Designing a minibinder for a PIN family toxin

How can a small protein cover an oily surface while also satisfying the polar groups around it? That is the problem posed by this site on a putative toxin-antitoxin system toxin component of the PIN family, from Anaerolineae. Its helices present leucines, isoleucines and phenylalanines alongside tyrosine, histidine and charged residues, whose polar groups are costly to bury without a partner.

Target sequence: MLKAVFDTNIFLRALINPRSRCGRLLDELATDYELVLSPPIIYEILEVLHRPKLRAKFLQITQLQIAQIITLFEQAKVVEPPELPSASRDPKDDKFLACAVHASADYLVSEDKDLLVLNPYQGIQICQPAEFINRLEAWRRENRV

Starting binder, 63 residues: QKRFNKEFFKSLKILLIIGIEYDDEEIDKLIQEFKEFFTGGKEKSFEKFAKKLEKYKKKVKEQ

Predicted starting complex, target first:
Amino acid sequence: MLKAVFDTNIFLRALINPRSRCGRLLDELATDYELVLSPPIIYEILEVLHRPKLRAKFLQITQLQIAQIITLFEQAKVVEPPELPSASRDPKDDKFLACAVHASADYLVSEDKDLLVLNPYQGIQICQPAEFINRLEAWRRENRV
Amino acid sequence: QKRFNKEFFKSLKILLIIGIEYDDEEIDKLIQEFKEFFTGGKEKSFEKFAKKLEKYKKKVKEQ
């Protein structure tokens, strides 16, 4: 099964618009891959949802959606990577690379150009959500059991 | 790991819910306490943190 790390915006987009590509990844497609997380990634999600400047975007998020994402996190592989040297142009993005390397992830899914420019990174494919969905659908057809 | 147990995810769920419903600087302190307790590094009573968290859990349910 493919292992994937998502950048924080994947989770936020899924919560804001459940019918988006990111929403599909956390719902109907969630059983087709193994999600990998780390405490720094979880903490960033928590901190972003508390930002006052973004609250207008979050008003539609429900307690049911939060419960569903917690269920997803409980099923995920949570790793504790060591502190990584700077590898990206934006140091706050190093947590995603650290998580992916430590877990030997197949994919790091992101729309952030600072991450995408590093593709491939130490055997990890860094791609946008649309590309990852295409790979999952191809994998599903190849492994129809 | 043992630190990412049922209590971790229970606490995380409550913090996420109060994060979307409240704009309160005390919640920022709760988030920092959560991070410190579950990442290690500070010796603090989980009972004190849990009591604060239950206070906000009740507020969420009453709305």

All structures and binding outcomes here are computed, and none is measured.

The binder meets the target mainly through its first two helices. Every mutation is in the binder, and each mutant is built from and compared with the best design so far, called the parent sequence.

1. Problem: Is Phe9Lys/Leu15Ser predicted to improve on the starting binder? Solution: No, it is a large predicted step backward. In the parent, first-helix Phe9 rests against target Phe73 and Glu74, and binder Leu15 against target Leu46. The mutant cannot be placed reliably on the target. Trading two hydrophobic side chains for a charge and a small hydroxyl probably removes useful packing.

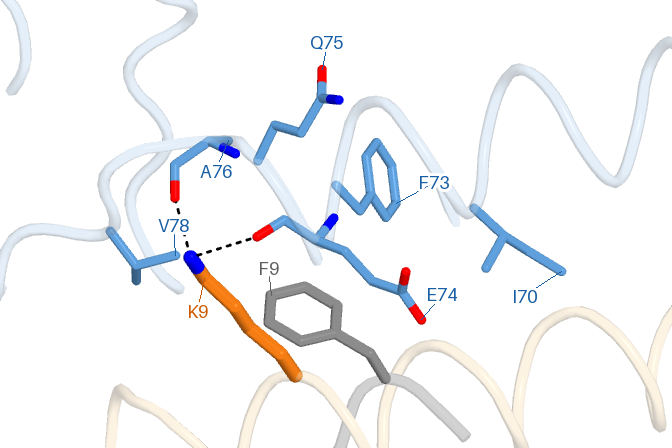
Phe9Lys, with the old side chain gray, the new one orange, and target residues including Ile70, Phe73 and Glu74 blue. The close-ups each come from a single predicted structure, whose polar contacts are dashed; the text counts only contacts that most of the models share.

2. Problem: Does Phe9Tyr/Ile27Val/Ile31Leu make the binder bind better? Solution: No, it is predicted to bind worse. The parent's second-helix Ile27 and Ile31 lie against target His50, the latter also reaching target Leu46. No dependable arrangement emerges for the mutant. The new hydroxyl may be awkward to bury near target Phe73, but the mutations are not tested separately.

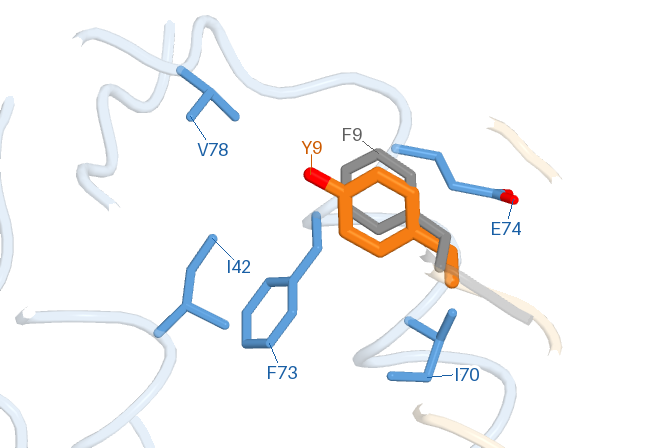
Phe9Tyr with target Ile42, Ile70, Phe73 and Glu74.

3. Problem: Rank Lys13Val/Tyr22Asp against the parent sequence: which binds more strongly? Solution: The parent, by a wide predicted margin. Its first-helix Lys13 lies along target Ala67 and Ile70, and its loop residue Tyr22 has a backbone hydrogen bond with target Arg55. The mutant's placement is uncertain. Valine branches next to the backbone and tends to destabilize helices, which may contribute.

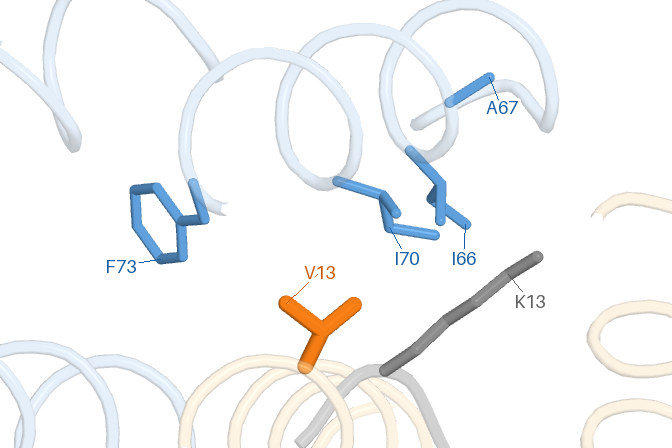
Lys13Val with target Ile66, Ala67 and Ile70.

4. Problem: Would Lys13Val/Gly19Met/Ile27Asn/Lys35Trp be an improvement on the parent sequence? Solution: No, the prediction is far worse, with no trustworthy bound structure. The parent's Gly19 forms a backbone hydrogen bond with target Arg55, while its Lys35 touches target Tyr43 and forms a salt bridge with target Glu47. Tryptophan cannot keep that charge pair, and asparagine makes a packing position polar, but the cause remains unresolved.

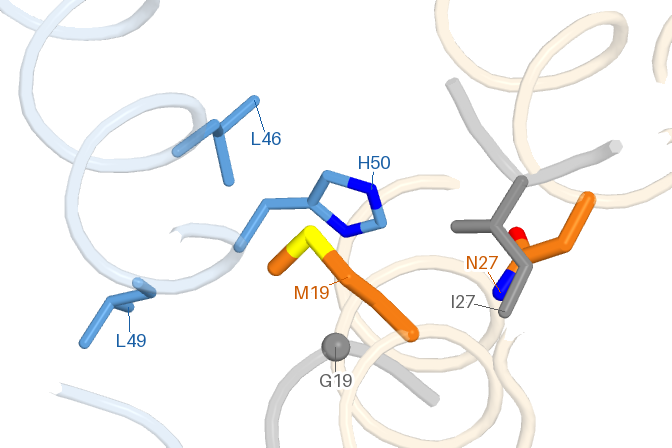
Gly19Met/Ile27Asn with target Leu46, Leu49 and His50.

5. Problem: Does Lys2Ile/Ile17Glu/Gly19Leu/Glu62Ala strengthen binding? Solution: Yes, predicted binding goes up, and this mutant becomes the parent sequence. Late in the first helix, Leu19 keeps glycine's backbone bond to target Arg55 and adds packing against target Leu46 and His50. Binder Asp28 also gains a hydrogen bond to that histidine. Binder Glu17 only grazes target Gln63 and Ile66, where isoleucine packed, and binder positions 2 and 62 make no lasting contact. Filling the space beside glycine is the likeliest benefit, although it is not isolated.

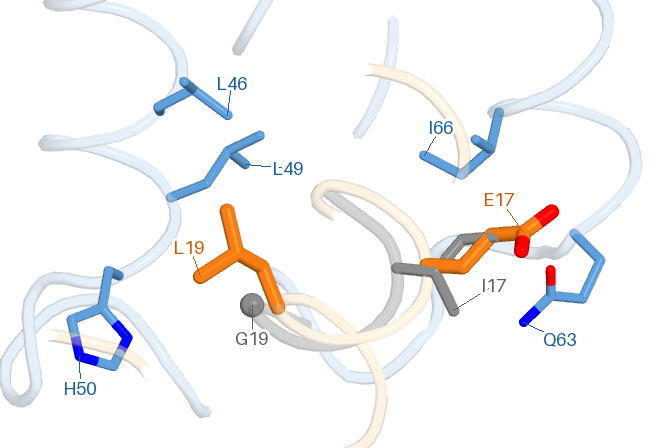
Ile17Glu/Gly19Leu with target Leu46, His50, Gln63 and Ile66.

6. Problem: Which binds more strongly, Lys13Phe/Phe34Met or the parent sequence? Solution: The parent is predicted to be far stronger. Binder Phe13 keeps lysine's partners and adds target Ile66. In the second helix, however, Met34 loses phenylalanine's packing against target Tyr43 and Leu46, making only a backbone hydrogen bond with the tyrosine. The lost ring, the added bulk at position 13, or both may be responsible.

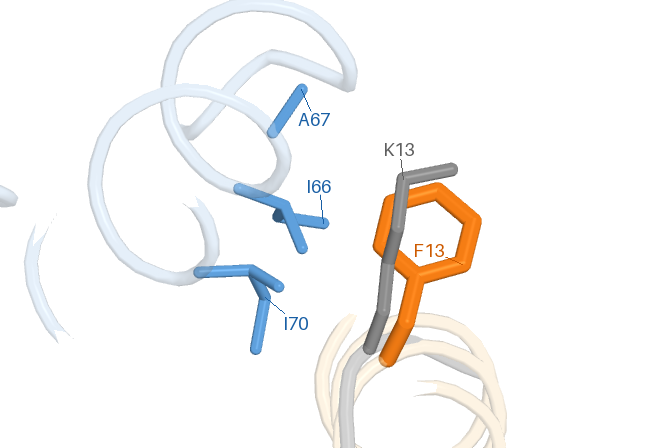
Lys13Phe with target Ile66, Ala67 and Ile70.

7. Problem: Is Leu15Ile/Lys35Gln expected to improve on the parent sequence? Solution: No, it is a predicted step backward. Binder Ile15 touches target Leu46 as leucine did. Binder Gln35 stays against target Tyr43 and adds a hydrogen bond to it, but loses the salt bridge to target Glu47. Binder Tyr22 also loses its backbone bond to target Arg55. These losses, or isoleucine's poorer fit in a helix, could explain the decline.

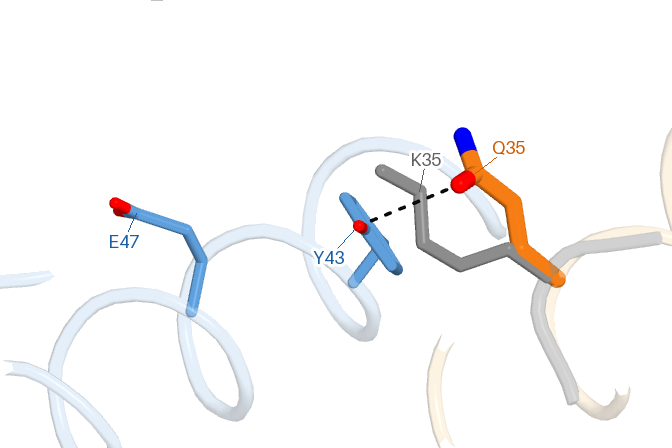
Lys35Gln with target Tyr43 and Glu47.

8. Problem: Does Glu21Arg/Phe38Met help the binder hold the target? Solution: Yes, computed binding improves, and both mutations are carried forward. At the end of the first helix, Arg21 retains the backbone bond to target Arg55 and adds hydrogen bonds to the backbone of target Leu59 and Ile61. Arginine can donate to carbonyl oxygens, which glutamate's side chain cannot. In the second helix, flexible Met38 reaches target Pro39, Ile42 and Tyr43, where phenylalanine met only the tyrosine. Either mutation could supply the gain.

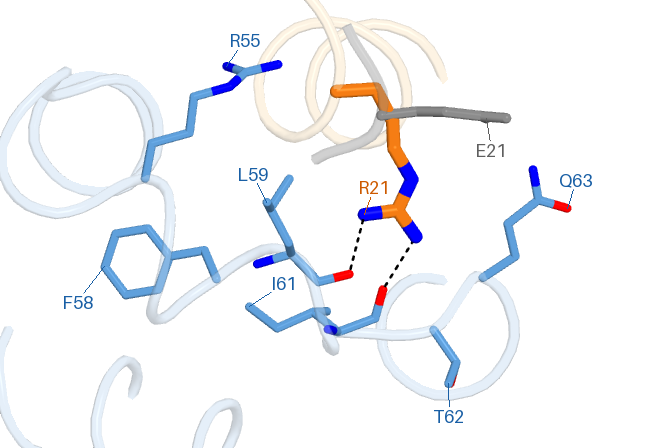
Glu21Arg with target Arg55, Leu59 and Ile61.

9. Problem: How does Leu16Gln/Ile20Asn rank against the parent sequence? Solution: The parent is predicted to bind much more strongly. Its first-helix Leu16 contacts target Leu46, Ile66 and Ile70, and its Ile20 nestles against target Phe58, Ile61 and Ile66. The mutant finds no convincing position. Amides probably suit this oily patch poorly, since they would shed water without finding replacement hydrogen bonds.

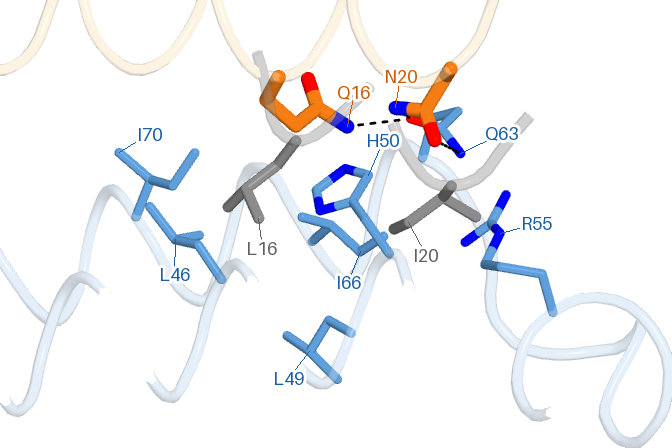
Leu16Gln/Ile20Asn with target Leu46, Leu49, Ile66 and Ile70.

10. Problem: Would Lys13Ala/Leu16Met improve on the parent sequence? Solution: Yes, it is a predicted improvement and becomes the new parent. Binder Ala13 keeps contact with target Ile70 while releasing target Ala67. Binder Met16 stays on target Ile66 but exchanges target Leu46 and Ile70 for Leu49 and Ile69. Nearby, binder Glu17 gains a hydrogen bond to target Gln63. Alanine may steady the helix while methionine adapts to the hydrophobic surface, though their shares are unknown.

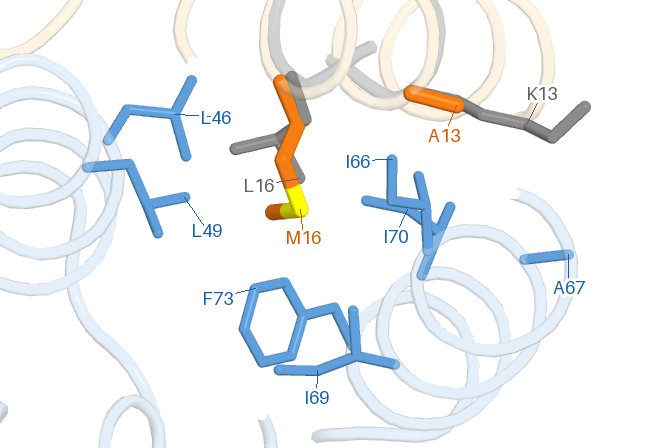
Lys13Ala/Leu16Met with target Leu49, Ile66, Ile69 and Ile70.

11. Problem: Does Lys6Arg/Ile27Val/Ile31Leu give better binding? Solution: Yes, predicted binding rises, and these mutations join the parent sequence. Binder Leu31 adds target Glu47 to isoleucine's contacts with target Tyr43 and His50. Binder Val27 still touches that histidine, and binder Asp28 regains a hydrogen bond to it that was lost in mutant 10. Binder Arg6, like lysine, merely brushes target Glu74. The second helix may now sit better. This also casts suspicion on Phe9Tyr in mutant 2, although the surrounding sequence differs.

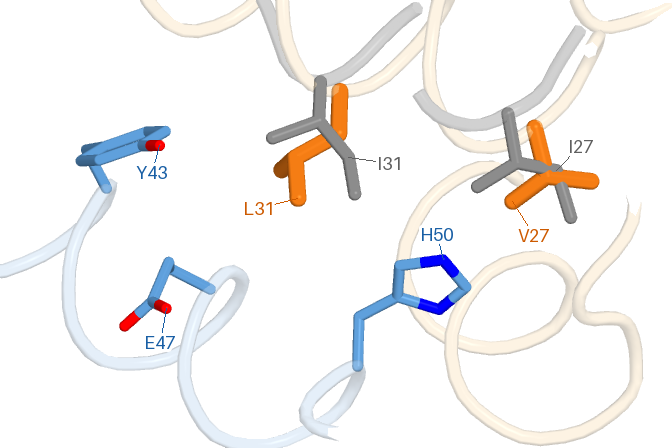
Ile27Val/Ile31Leu with target Tyr43, Glu47 and His50.

12. Problem: Which is the stronger binder, Phe9His/Ala13Val/Tyr22Arg/Val27Trp or the parent sequence? Solution: The parent, by a large computed margin. Its Phe9 covers target Ile70, Phe73 and Glu74, while its small Ala13 and Val27 meet target Ile70 and His50, respectively. The mutant has no reliable binding geometry. A more polar ring at position 9 or crowding at the small positions are plausible causes.

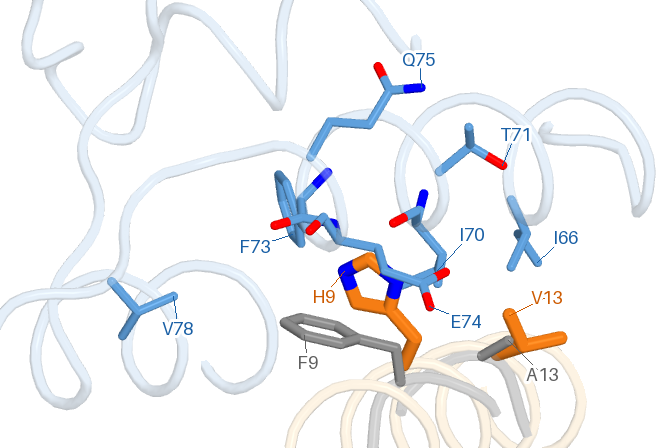
Phe9His/Ala13Val laid onto the parent's pose, with target Ile70, Phe73 and Glu74.

13. Problem: Is Gly40Arg/Glu47Lys predicted to be an improvement? Solution: No, predicted binding declines. Binder position 40 is in a loop and binder position 47 is in the third helix, and neither steadily touches the target before or after. Packing shifts elsewhere, with binder Leu15 leaving target Leu46 and binder Leu31 reaching it, but the contacts do not clearly explain the result.

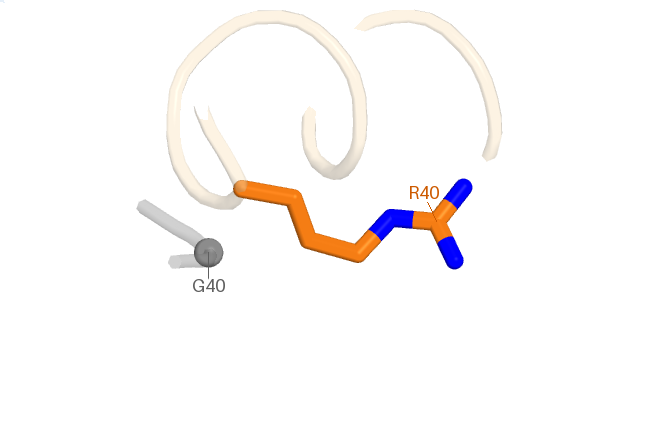
Gly40Arg, with no target residue near enough to draw.

14. Problem: Does Leu15Ile/Ile20Leu/Arg21Thr/Tyr22Ala make binding tighter? Solution: No, modelled binding is much weaker. Binder Thr21 loses arginine's bonds to the backbone of target Leu59 and Ile61, probably for lack of reach. Binder Leu20 loses target Leu49, while binder Ile15 stays on target Leu46. New backbone bonds from binder positions 20 and 22 to target Arg55 apparently do not compensate.

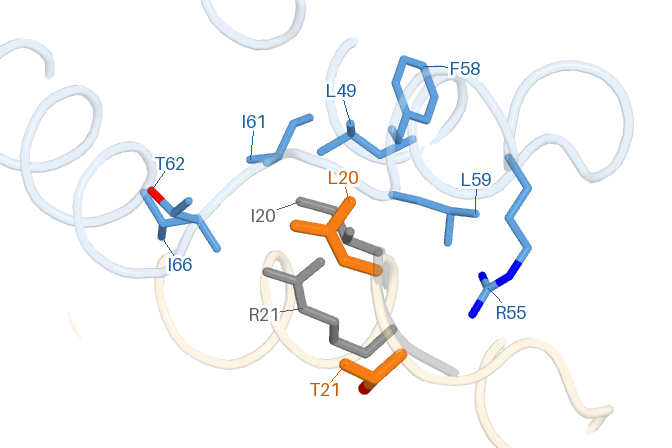
Ile20Leu/Arg21Thr with target Leu49, Arg55, Phe58, Leu59 and Ile61.

15. Problem: Rank Gln1Ala/Leu19Tyr/Phe34Tyr against the parent sequence: which comes out ahead? Solution: The parent is expected to bind far more strongly. Binder Tyr19 keeps leucine's partners, but binder Tyr34 loses target Ile42 and Tyr43, retaining only target Leu46. Binder Ala1 gives up a faint touch on target Glu80. Either new tyrosine may be too large or polar for its position, and the contact losses point more toward position 34.

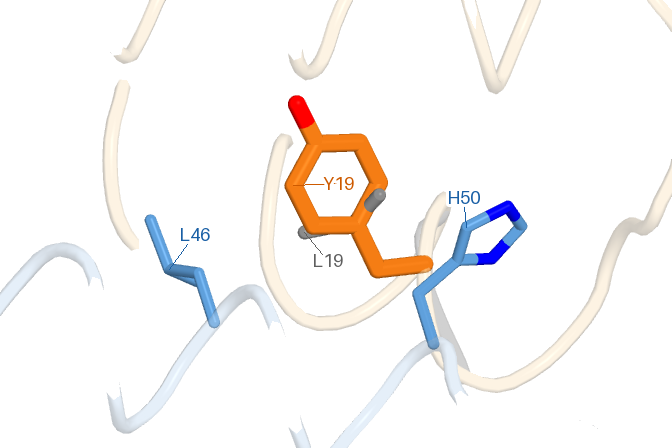
Leu19Tyr with target Leu46 and His50.

16. Problem: Would Glu7Ala/Glu25Lys be an advance on the parent sequence? Solution: No, the two are predicted to be roughly equal, and the parent stays. These positions, in the binder's first and second helices, make no sustained target contact in either version. That probably explains why their charges can change with little effect.

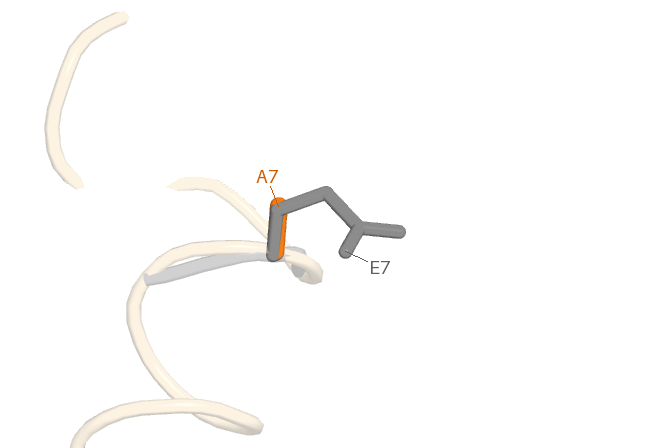
Glu7Ala, with no target residue close enough to show.

17. Problem: Does Arg3Asn/Phe4Tyr/Ala13Gly/Lys55Glu increase binding? Solution: No, predicted binding stays about the same, so the parent is kept. In the binder's opening loop, Asn3 loses the salt bridge to target Glu80, while Tyr4 gains a hydrogen bond to that glutamate, keeps target Val78 and leaves target Pro39. Binder Gly13 only skims target Ile66 and Ile70, and binder position 55 remains out of contact. The changes may offset one another, or these contacts may matter little.

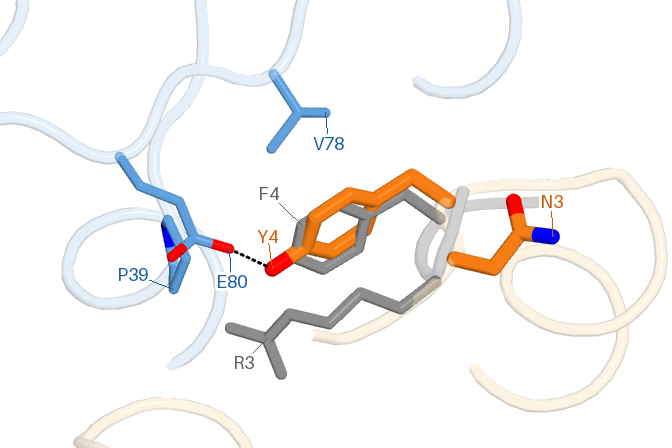
Arg3Asn/Phe4Tyr with target Pro39, Val78 and Glu80.

18. Problem: Between Arg3Glu/Leu19Gln/Ile20Gly/Val27Ile and the parent sequence, which binds more strongly? Solution: The prediction heavily favors the parent, and the mutant's bound position is unresolved. The parent's Leu19 and Ile20 together cover target Leu46, Leu49, His50, Phe58, Ile61 and Ile66. Glutamine and glycine would strip away much of that hydrophobic cover, and binder Glu3 might repel target Glu80, which arginine attracts.

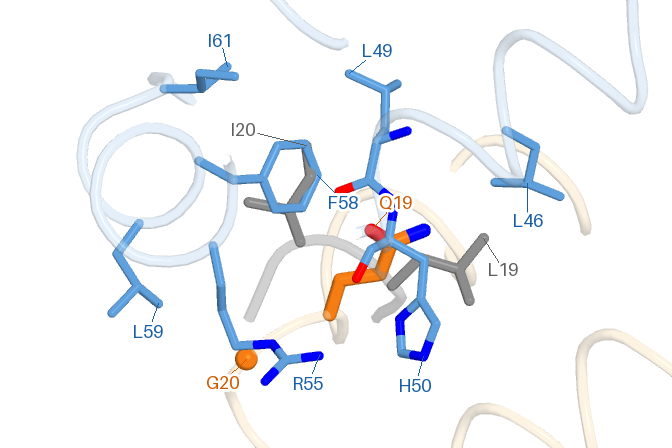
Leu19Gln/Ile20Gly with target Leu46, Leu49, His50, Phe58 and Ile61.

19. Problem: Is Leu12Phe/Glu17Phe/Leu31Ile/Lys35Leu expected to improve on the parent sequence? Solution: No, it is a large predicted step backward. First-helix Phe12 adds target Ile45 and Phe73 to leucine's contacts with target Ile42, Leu46 and Ile70. However, binder Phe17 loses the hydrogen bond to target Gln63 and the packing against target Ile66. Binder Ile31 loses target Tyr43 and Glu47, while binder Leu35 stays on the tyrosine. Extra hydrophobic bulk may disturb the fit, though no single mutation can be blamed.

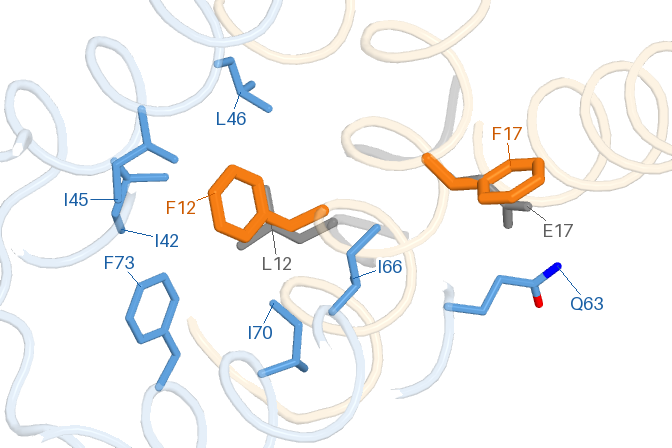
Leu12Phe/Glu17Phe with target Ile42, Ile45, Gln63 and Phe73.

The best design overall is mutant 11, which accumulates the mutations of mutants 5, 8, 10 and 11. It is predicted to bind far better than the starting binder, and its interface is modelled with confidence.

Final sequence: QIRFNREFFKSLAILMEILIRYDDEEVDKLLQEFKEFMTGGKEKSFEKFAKKLEKYKKKVKAQ

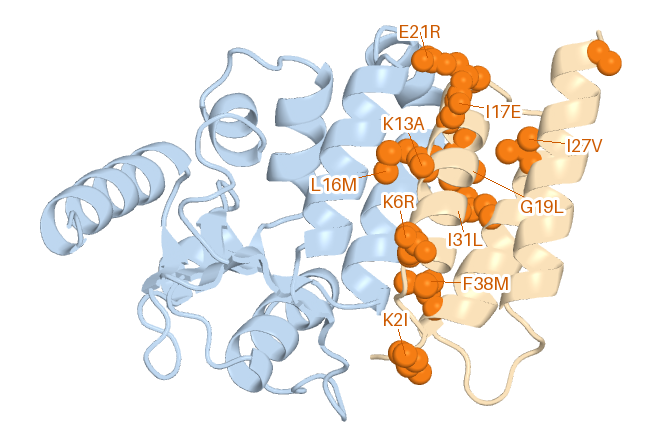
The whole final complex, with the target pale blue, the binder pale orange, and side chains that differ from the start as orange spheres.

What does this target want from a binder? The predictions favor a closely fitted hydrophobic face on the first helix, although every preference is inferred from combined mutations. Binder Phe9, Leu12 and Leu15 cover the region around target Ile42, Leu46, Ile70 and Phe73. Binder Met16, Leu19 and Ile20 extend that cover across target Leu49, Phe58, Ile61, Ile66 and Ile69, and a small residue suits binder position 13. On the second helix, compact aliphatic residues at 27 and 31 are favored against target His50, with phenylalanine at 34, lysine at 35 and methionine at 38 around target Tyr43.

At the rim, the predictions favor polar side chains that can reach a partner: binder Glu17 to target Gln63, binder Asp28 to target His50, and binder Arg21 to the backbone of target Leu59 and Ile61. The binder's opening loop and its positions 7 and 25 appear more tolerant.

The predictions disfavor designs with polar replacements at binder positions 9, 15, 16, 19 or 20, valine or phenylalanine at 13, or a substitute for Phe34. Added bulk is no guarantee of better predicted binding, and even mutations away from the interface can carry a cost.